Student: How does a small protein grip a surface where greasy and aromatic side chains lie among charged ones? It has to cover the former without stranding the latter away from water. The target here is a sigma-70 family RNA polymerase sigma factor.

Its sequence is: MAHEQPVDAAGFDAAVHAESGRLFAVAYSILRDVQEAEDAVQDTMEQAWHSWGALRDPSKRGAWLRQICVRRAIRSRRRLLPRLWLAESGTVQGQPASDPDPDLDRGYRRLTPQQRAVVTLHYEYGYTLDECASLIGCQPGTARSHLARALASLRKELNYG

The starting minibinder, of 63 residues, is: PNNFKKVLGEEEYEELSKKAKEALENGDYDALPKKMREAKSPEEGKNFLYLIIYIAINYLPDE

Predicted structure:
């Protein structure tokens, strides 16, 4: 146990350099919080390191890392700070120039993590709903339901304010 | 209403809006951008996503 063949540290380092930016972008799109996204990527890399020797097909390592990261982001237990508290701490709510639709942003943040994942993976990153289901770990019909419910919820937010 | 044109720029807004409407009208979500974005900034990714959602919401329910 104490003496084993060296783990492929060079291959792991190469995969990290190739994927870390993409993993962060995906995690951030789901979480909308820089620190939580960084934490999800760090957790992904820790899990990947511990399981690195079990990956039999090097060509699938990127997809595998993305799957871990998506699932970690969905299962994050961190909660966003209350918007009122953030506004009172000095950031003026009146910086709407960088936010094209504050009502949509509010609604997006109220979605479940699975709903946010499907919406972002499908629309922002171009995954099919079947691919979204595979990444999330659910059935294709469930991924379609997440999308439909997310859009219904966002429509209600925009129409009612 | 919204600030998408101001945030994205007029040319990009018009091109993305046209492509999104065509894809949604045909039920062909694969016509939307497929590639995972290289993140120049999380803000840029958010703006693209929100535009596509906005169009989907306003186009699908009453058409």
């Amino acid at each position: 146990m104490a003496h084993e063949q060296p783990v492929d540290a060079a291959g792991f380092d190469a995969a990290v350099h190739a994927e870390s930016g993409r993993l962060f972008a995906v995690a951030y799109s789901i979480l909308r919080d820089v620190q939580e996204a960084e934490d999800a990527v760090q957790d992904t890399m820790e899990q990947a390191w511990h399981s690195w020797g079990a990956l039999r097909d090097p060509s699938k390592r990127g997809a595998w890392l993305r799957q871990i990261c998506v699932r970690r982001a969905i299962r994050s237990r961190r909660r966003l700070l209350p918007r009122l508290w953030l506004a009172e701490s000095g950031t003026v709510q009146g910086q709407p120039a960088s936010d094209p639709d504050p009502d949509l942003d509010r609604g997006y943040r109220r979605l479940t993590p699975q709903q946010r994942a499907v919406v972002t993976l499908h629309y922002e990153y171009g995954y099919t709903l079947d691919e979204c289901a595979s990444l999330i770990g659910c059935q294709p019909g469930t991924a379609r339901s997440h999308l439909a419910r997310a859009l219904a919820s966002l429509r209600k937010e925009l129409n009612y304010g | 209403p919204n600030n998408f044109k101001k945030v994205l720029g007029e040319e990009e807004y018009e091109e993305l809006s046209k492509k999104a409407k065509e894809a949604l009208e045909n039920g062909d979500y694969d016509a939307l951008p497929k590639k995972m974005r290289e993140a120049k900034s999380p803000e840029e990714g958010k703006n693209f996503l929100y535009l596509i959602i906005y169009i989907a919401i306003n186009y699908l329910p009453d058409e």

Tutor: Every structure and outcome we discuss is computed, and none is measured. The binder's fourth helix lays L49, Y50, I53 and I57 along a target patch that includes L104, Y108, V119 and L154. Its N-terminal end covers target P100, and its Y29 meets target H122 and Y123. We compare each mutant with the reference, the best design so far. Substitutions always name binder residues.

Student: What is the binding outcome of Y29F with E43D?

Tutor: A predicted improvement, so this becomes the reference. F29, in a loop, lies against target H122 and Y123 as the tyrosine did, minus the hydroxyl. D43 gives up a faint contact with target S98. Elsewhere, binder F48 reaches target E124 and binder I53 reaches target Y123. This mutant alone cannot say which substitution matters.

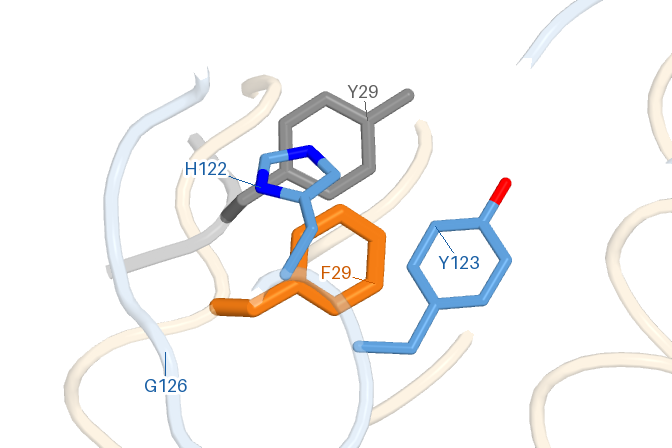
Y29F near H122, Y123 and G126, with the old binder laid onto the new pose, the old side chain gray, the new one orange and target residues blue. Each close-up shows one of several predicted models, with close polar atoms joined by dashes; only those that persist from model to model count as bonds in the text.

Student: Say whether L49V with I53V raises binding.

Tutor: It doesn't; predicted binding falls sharply, and no reliable complex emerges. In the reference, L49 touches target Y108, V119, T120 and E124, while I53 touches target L104, Y108, V119, Y123 and L154. Valine is a carbon shorter than either, so the pair probably leaves this hydrophobic centre underfilled.

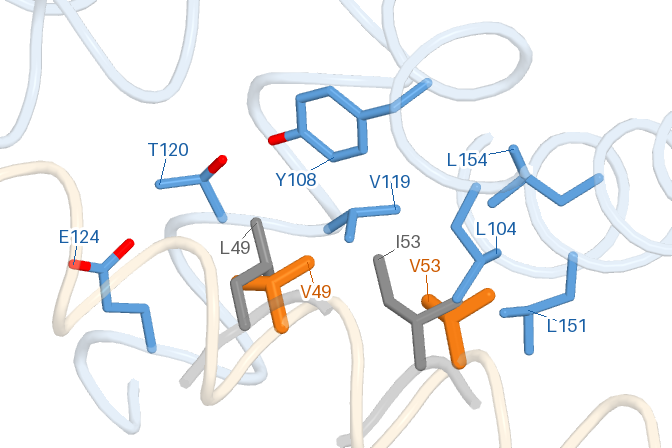
I53V and L49V amid target L104, Y108, V119, T120 and L154.

Student: Is the mutant with V7L, F29Y and M36L a stronger binder than the reference?

Tutor: No, it is predicted to be weaker. L7 still covers target P100, Y29 still meets target H122 and Y123, and position 36 stays off the target. The recently gained contacts of binder F48 and I53 disappear, and binder N3 changes how it hydrogen-bonds to the target's P100 backbone. The restored hydroxyl is one suspect among the three.

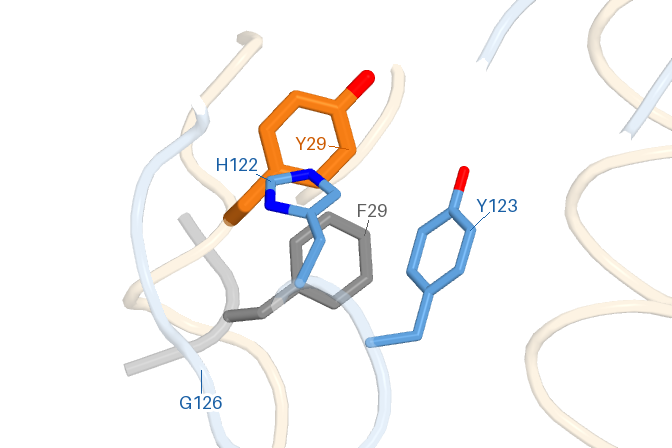
F29Y beside target H122, Y123 and G126.

Student: Could you say whether K46A, F48Y, A56G and L60I together are favourable?

Tutor: They are strongly unfavourable in the prediction, which finds no dependable binding arrangement. All four lie in the fourth helix. In the reference, K46 touches target R32, F48 touches target E124, A56 touches target Y123, and L60 makes a backbone hydrogen bond with target R155. Glycine may loosen the helix, but the blame cannot be divided.

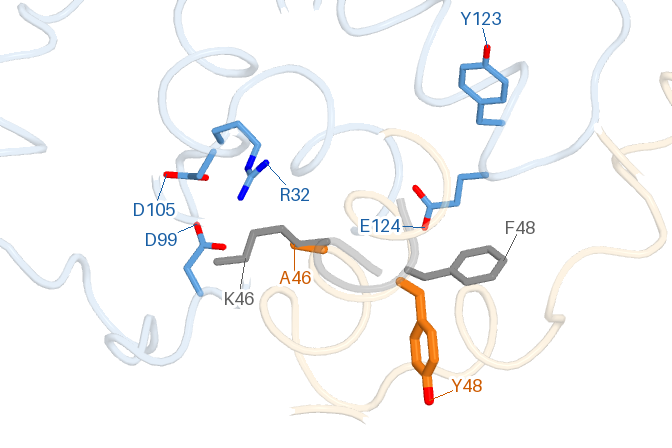
K46A and F48Y with target R32, D99, D105, Y123 and E124.

Student: Characterise the binding outcome of G45R.

Tutor: Improved predicted binding, and a new reference. The glycine, in the fourth helix, only grazes target E124, and the arginine only grazes target A25 and E124. Binder P42, F48 and L49 even lose touch with target Y28, E124 and V119 respectively, so the contacts don't explain the gain. A positive charge near the acidic E124 is a plausible reason.

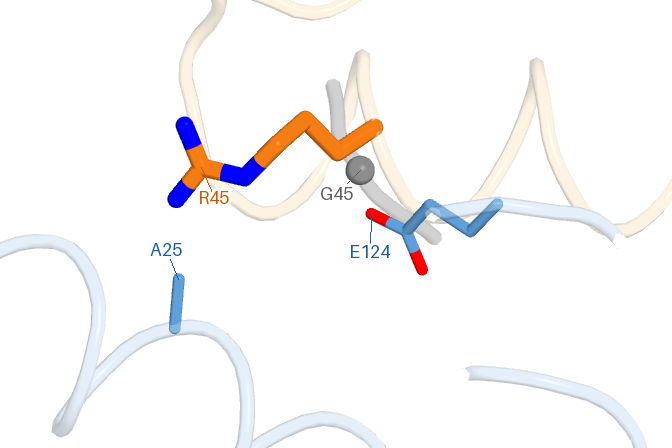
G45R near target A25 and E124.

Student: Is R45A with F48L harmful or helpful?

Tutor: Very harmful, apparently, since the prediction no longer settles on a complex. R45 touches the target only lightly in the reference, and F48 has no steady hold on it. Losing the charge may matter, or the phenylalanine may support the binder's own fold; the contacts cannot decide.

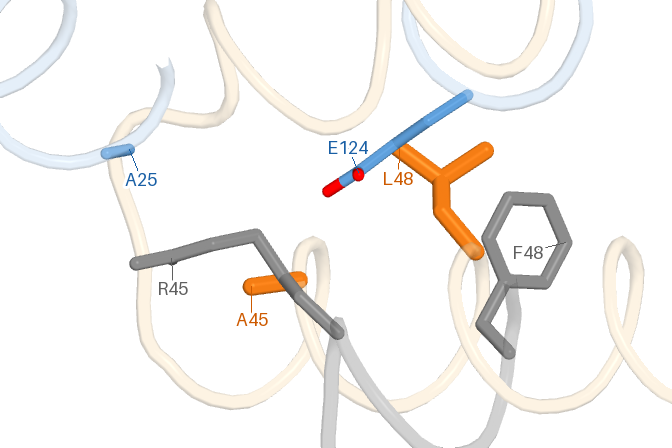
R45A and F48L near target A25 and E124, with the mutant laid onto the earlier design's pose.

Student: What is the outcome of F29M, L32F, L49A and A56F?

Tutor: A large predicted reduction, with no trustworthy placement of the binder. In the reference, F29 and A56 both rest against target Y123, L32 brushes it, and L49 meets target Y108 and T120. The mutant may crowd Y123 with new rings while leaving a hollow at position 49.

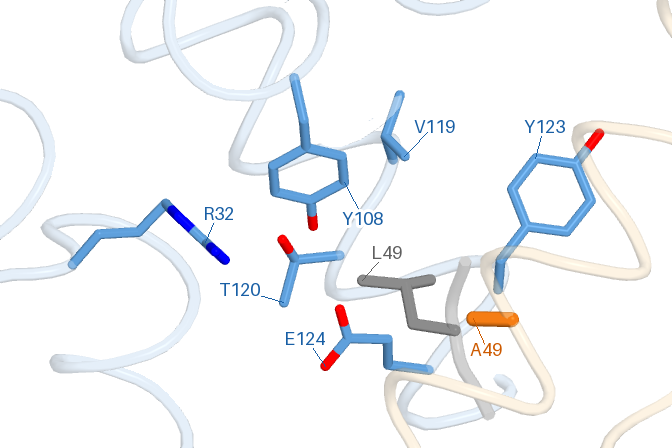
L49A among target Y108, V119, T120, Y123 and E124.

Student: Say whether F29V, K46T and L49V raise binding.

Tutor: They don't; modelled binding is far lower, and the docking is uncertain. The substitutions shorten the side chains that reach target H122 and Y123, R32, and Y108 and T120 respectively. Valine and threonine also branch close to the backbone, which helices tolerate less well. Each mutant that shrinks L49 has fared badly, though always alongside other changes.

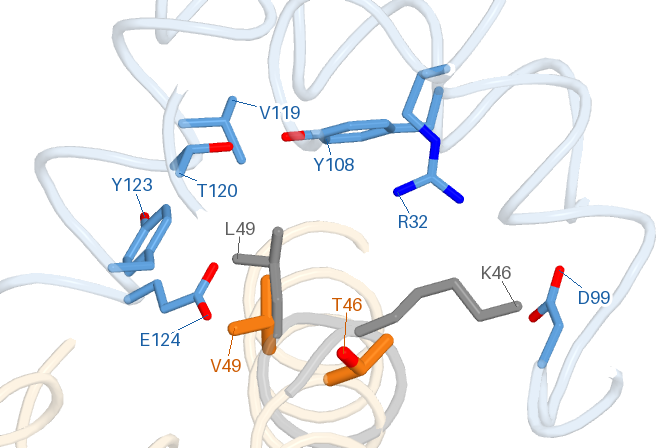
L49V and K46T with target R32, Y108, V119, T120 and E124.

Student: Is the mutant with F4I, F29W and D30V stronger than the reference?

Tutor: No, it is computed to be much weaker and lacks a credible bound structure. In the reference, F4 in the first helix covers target P100 and D101, F29 meets target H122 and Y123, and D30 skims target G126. Tryptophan could be too bulky there, or the lost ring at position 4 could be responsible.

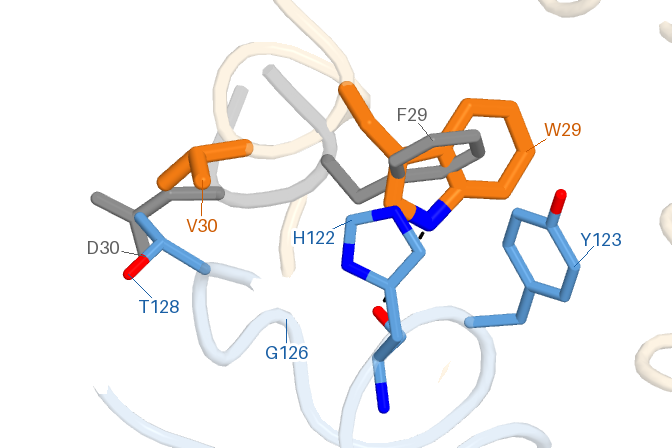
F29W and D30V beside target H122, Y123, G126 and T128.

Student: Could you say whether F29Y alone is favourable?

Tutor: It is predicted to be unfavourable. The tyrosine keeps target H122 and Y123 and adds G126. Binder P42 regains target Y28, and binder R45 gains a salt bridge to target E124 and a hydrogen bond to target Y125. So extra contacts need not mean a better design. Since only a hydroxyl is added, I infer that it fits poorly or is costly to strip of water here, which also suggests that Y29F helped in the first mutant.

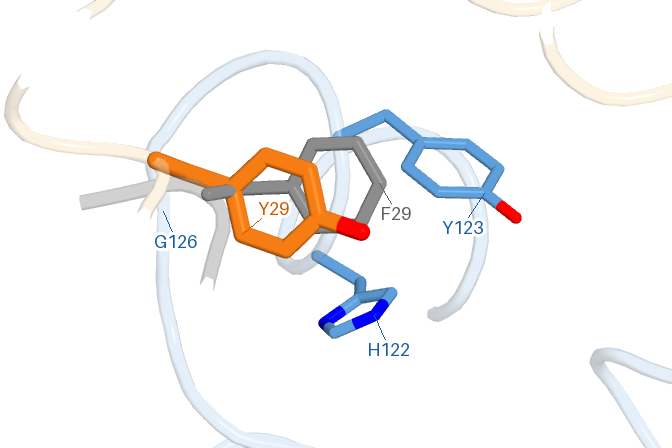
F29Y next to target H122, Y123 and G126.

Student: Characterise the outcome of F4I with E38Y.

Tutor: Impaired binding, by prediction. F4 lies well against target P100 and D101, whereas I4 hardly reaches them. Position 38, in the third helix, stays clear of the target. Binder P42 gains target Y28 and binder R45 pairs with target E124, without rescuing the mutant. Flat aromatic rings stack well on proline, so the lost ring is the likelier cause.

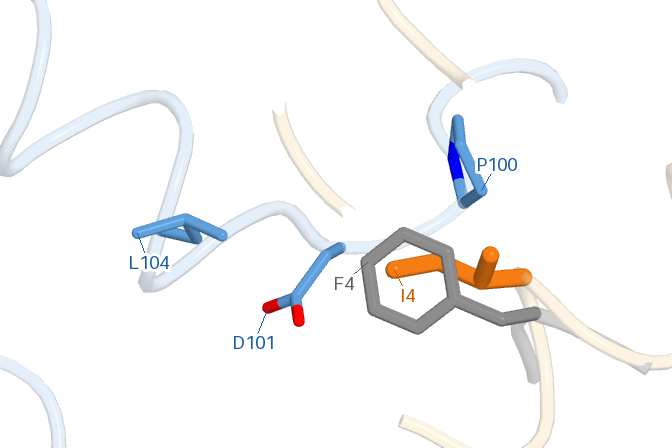
F4I by target P100, D101 and L104.

Student: Are A56V, L60I and E63I harmful or helpful?

Tutor: Harmful, going by the prediction. V56 keeps target Y123 and adds L151, while binder P42 and L49 pick up target Y28 and E124. However, I60 lacks the backbone hydrogen bond that L60 makes with target R155, and binder D62 loses its salt bridge to that arginine. I63 drops a faint contact with target A148. The weakened polar hold on R155 may outweigh the added packing.

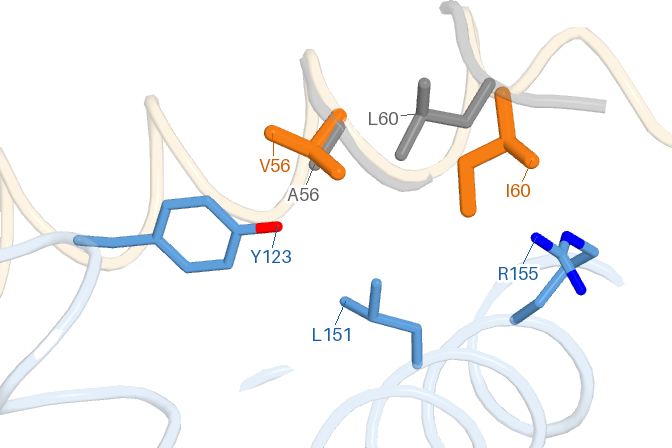
A56V and L60I with target Y123, L151 and R155.

Student: What is the outcome of I53F with I57W?

Tutor: A steep predicted reduction, leaving no convincing complex. In the reference, I53 nestles among target L104, Y108, V119, Y123 and L154, and I57 lies against target L154 and R155. These large rings probably overfill the space. Mutants with either a smaller or a larger residue at 53 fare badly, which suggests a close fit, although neither changes it alone.

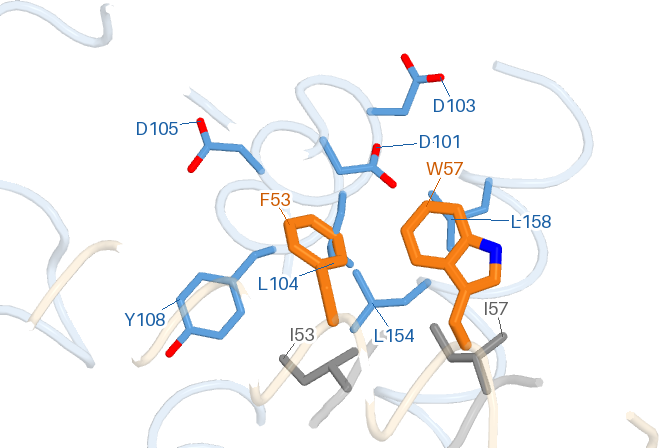
I53F and I57W near target L104, Y108, L154 and L158, with the mutant laid onto the earlier design's pose.

Student: Say whether M36F, R37E and K46Q raise binding.

Tutor: They do in the prediction, and all three carry forward. F36 reaches from the third helix to target E124, where methionine has no steady contact. E37 stays off the target. Q46 keeps the contact with target R32 and adds a hydrogen bond to target S29, plausibly also easing repulsion between lysine and arginine. Binder R45 forms its salt bridge with target E124, while binder I53 loses target L104. The credit belongs to the set.

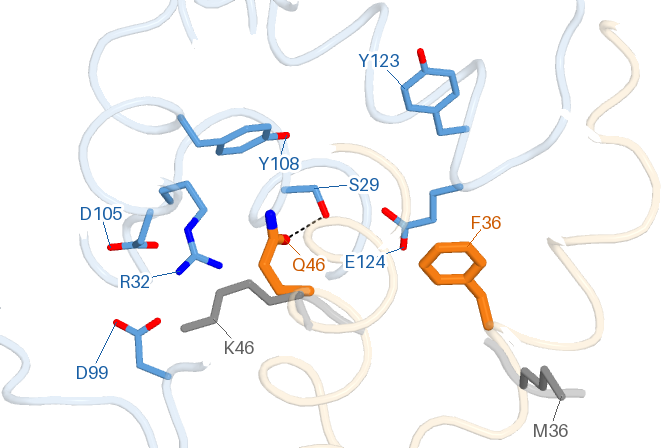
K46Q and M36F with target S29, R32, Y123 and E124.

Student: Is the mutant with E11D, D30T, P42L and P61D stronger than that reference?

Tutor: Yes, it is predicted to be stronger and becomes the reference. L42 settles against target F24 and Y28, where the proline has no steady contact in the previous reference. D61, in the C-terminal loop, makes a new salt bridge with target R155. D11 remains away from the target, and T30 skims target G126 as the aspartate did. The new packing and charge pair are the likely contributors, though neither is isolated.

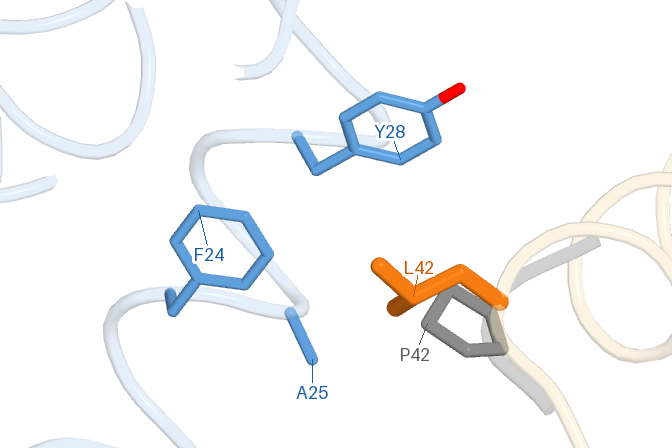
P42L beside target F24, A25 and Y28.

Student: Could you say whether E14K with F29Y is favourable?

Tutor: No, it is unfavourable as modelled. Position 14, in the second helix, makes no steady target contact with either charge. Y29 again adds target G126 to H122 and Y123, while binder L49 loses target Y123. This agrees with the lone F29Y mutant, though an effect of E14K cannot be excluded.

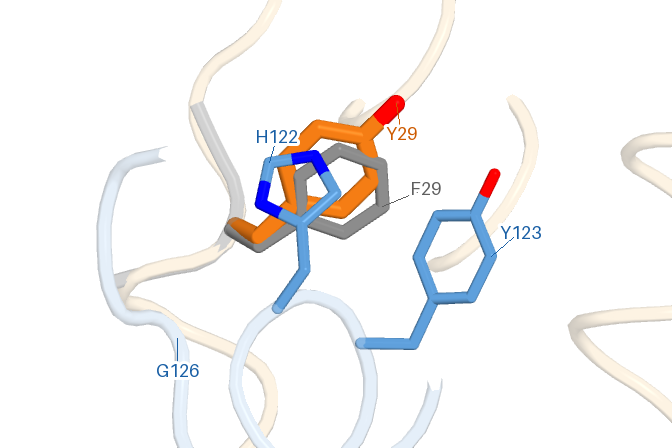
F29Y alongside target H122, Y123 and G126.

Student: Which design is best overall?

Tutor: The one combining E11D, Y29F, D30T, M36F, R37E, P42L, E43D, G45R, K46Q and P61D. It is predicted to bind far better than the start, with a confidently modelled interface.

Its sequence is: PNNFKKVLGEDEYEELSKKAKEALENGDFTALPKKFEEAKSLDERQNFLYLIIYIAINYLDDE

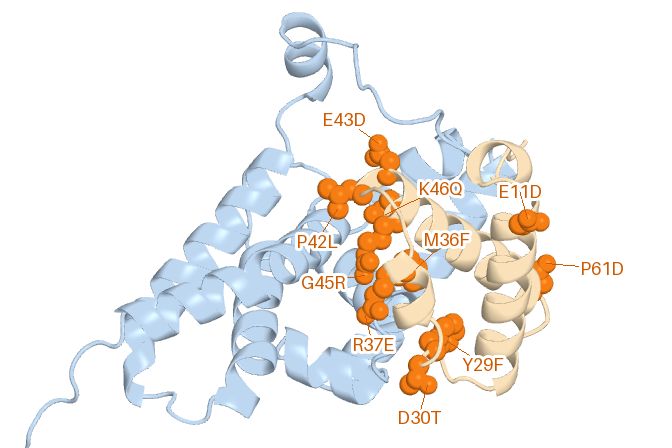
The whole final complex, with the target pale blue, the binder pale orange and side chains that differ from the start as orange spheres.

Student: So what does this target want from a binder?

Tutor: The predictions favour a helix with closely fitting aliphatic side chains, L49, I53 and I57, along target Y108, V119, Y123 and L154. Beside them, binder Y50 hydrogen-bonds to target R32 and D105, though it is never varied. Around that centre they favour phenylalanine at 4 over target P100, phenylalanine at 29 against target H122 and Y123, and a small alanine at 56.

At the rim, the favoured design places R45 and F36 by target E124, neutral Q46 by target S29 and R32, L42 on target F24 and Y28, and acidic D61 against target R155. Only the preferences for arginine over glycine at 45 and phenylalanine over tyrosine at 29 rest on single substitutions. The predictions argue against a hydroxyl on the ring at 29 and, from combined changes, against shrinking 49 or 53, putting large rings at 53 and 57, or giving up the polar hold on target R155.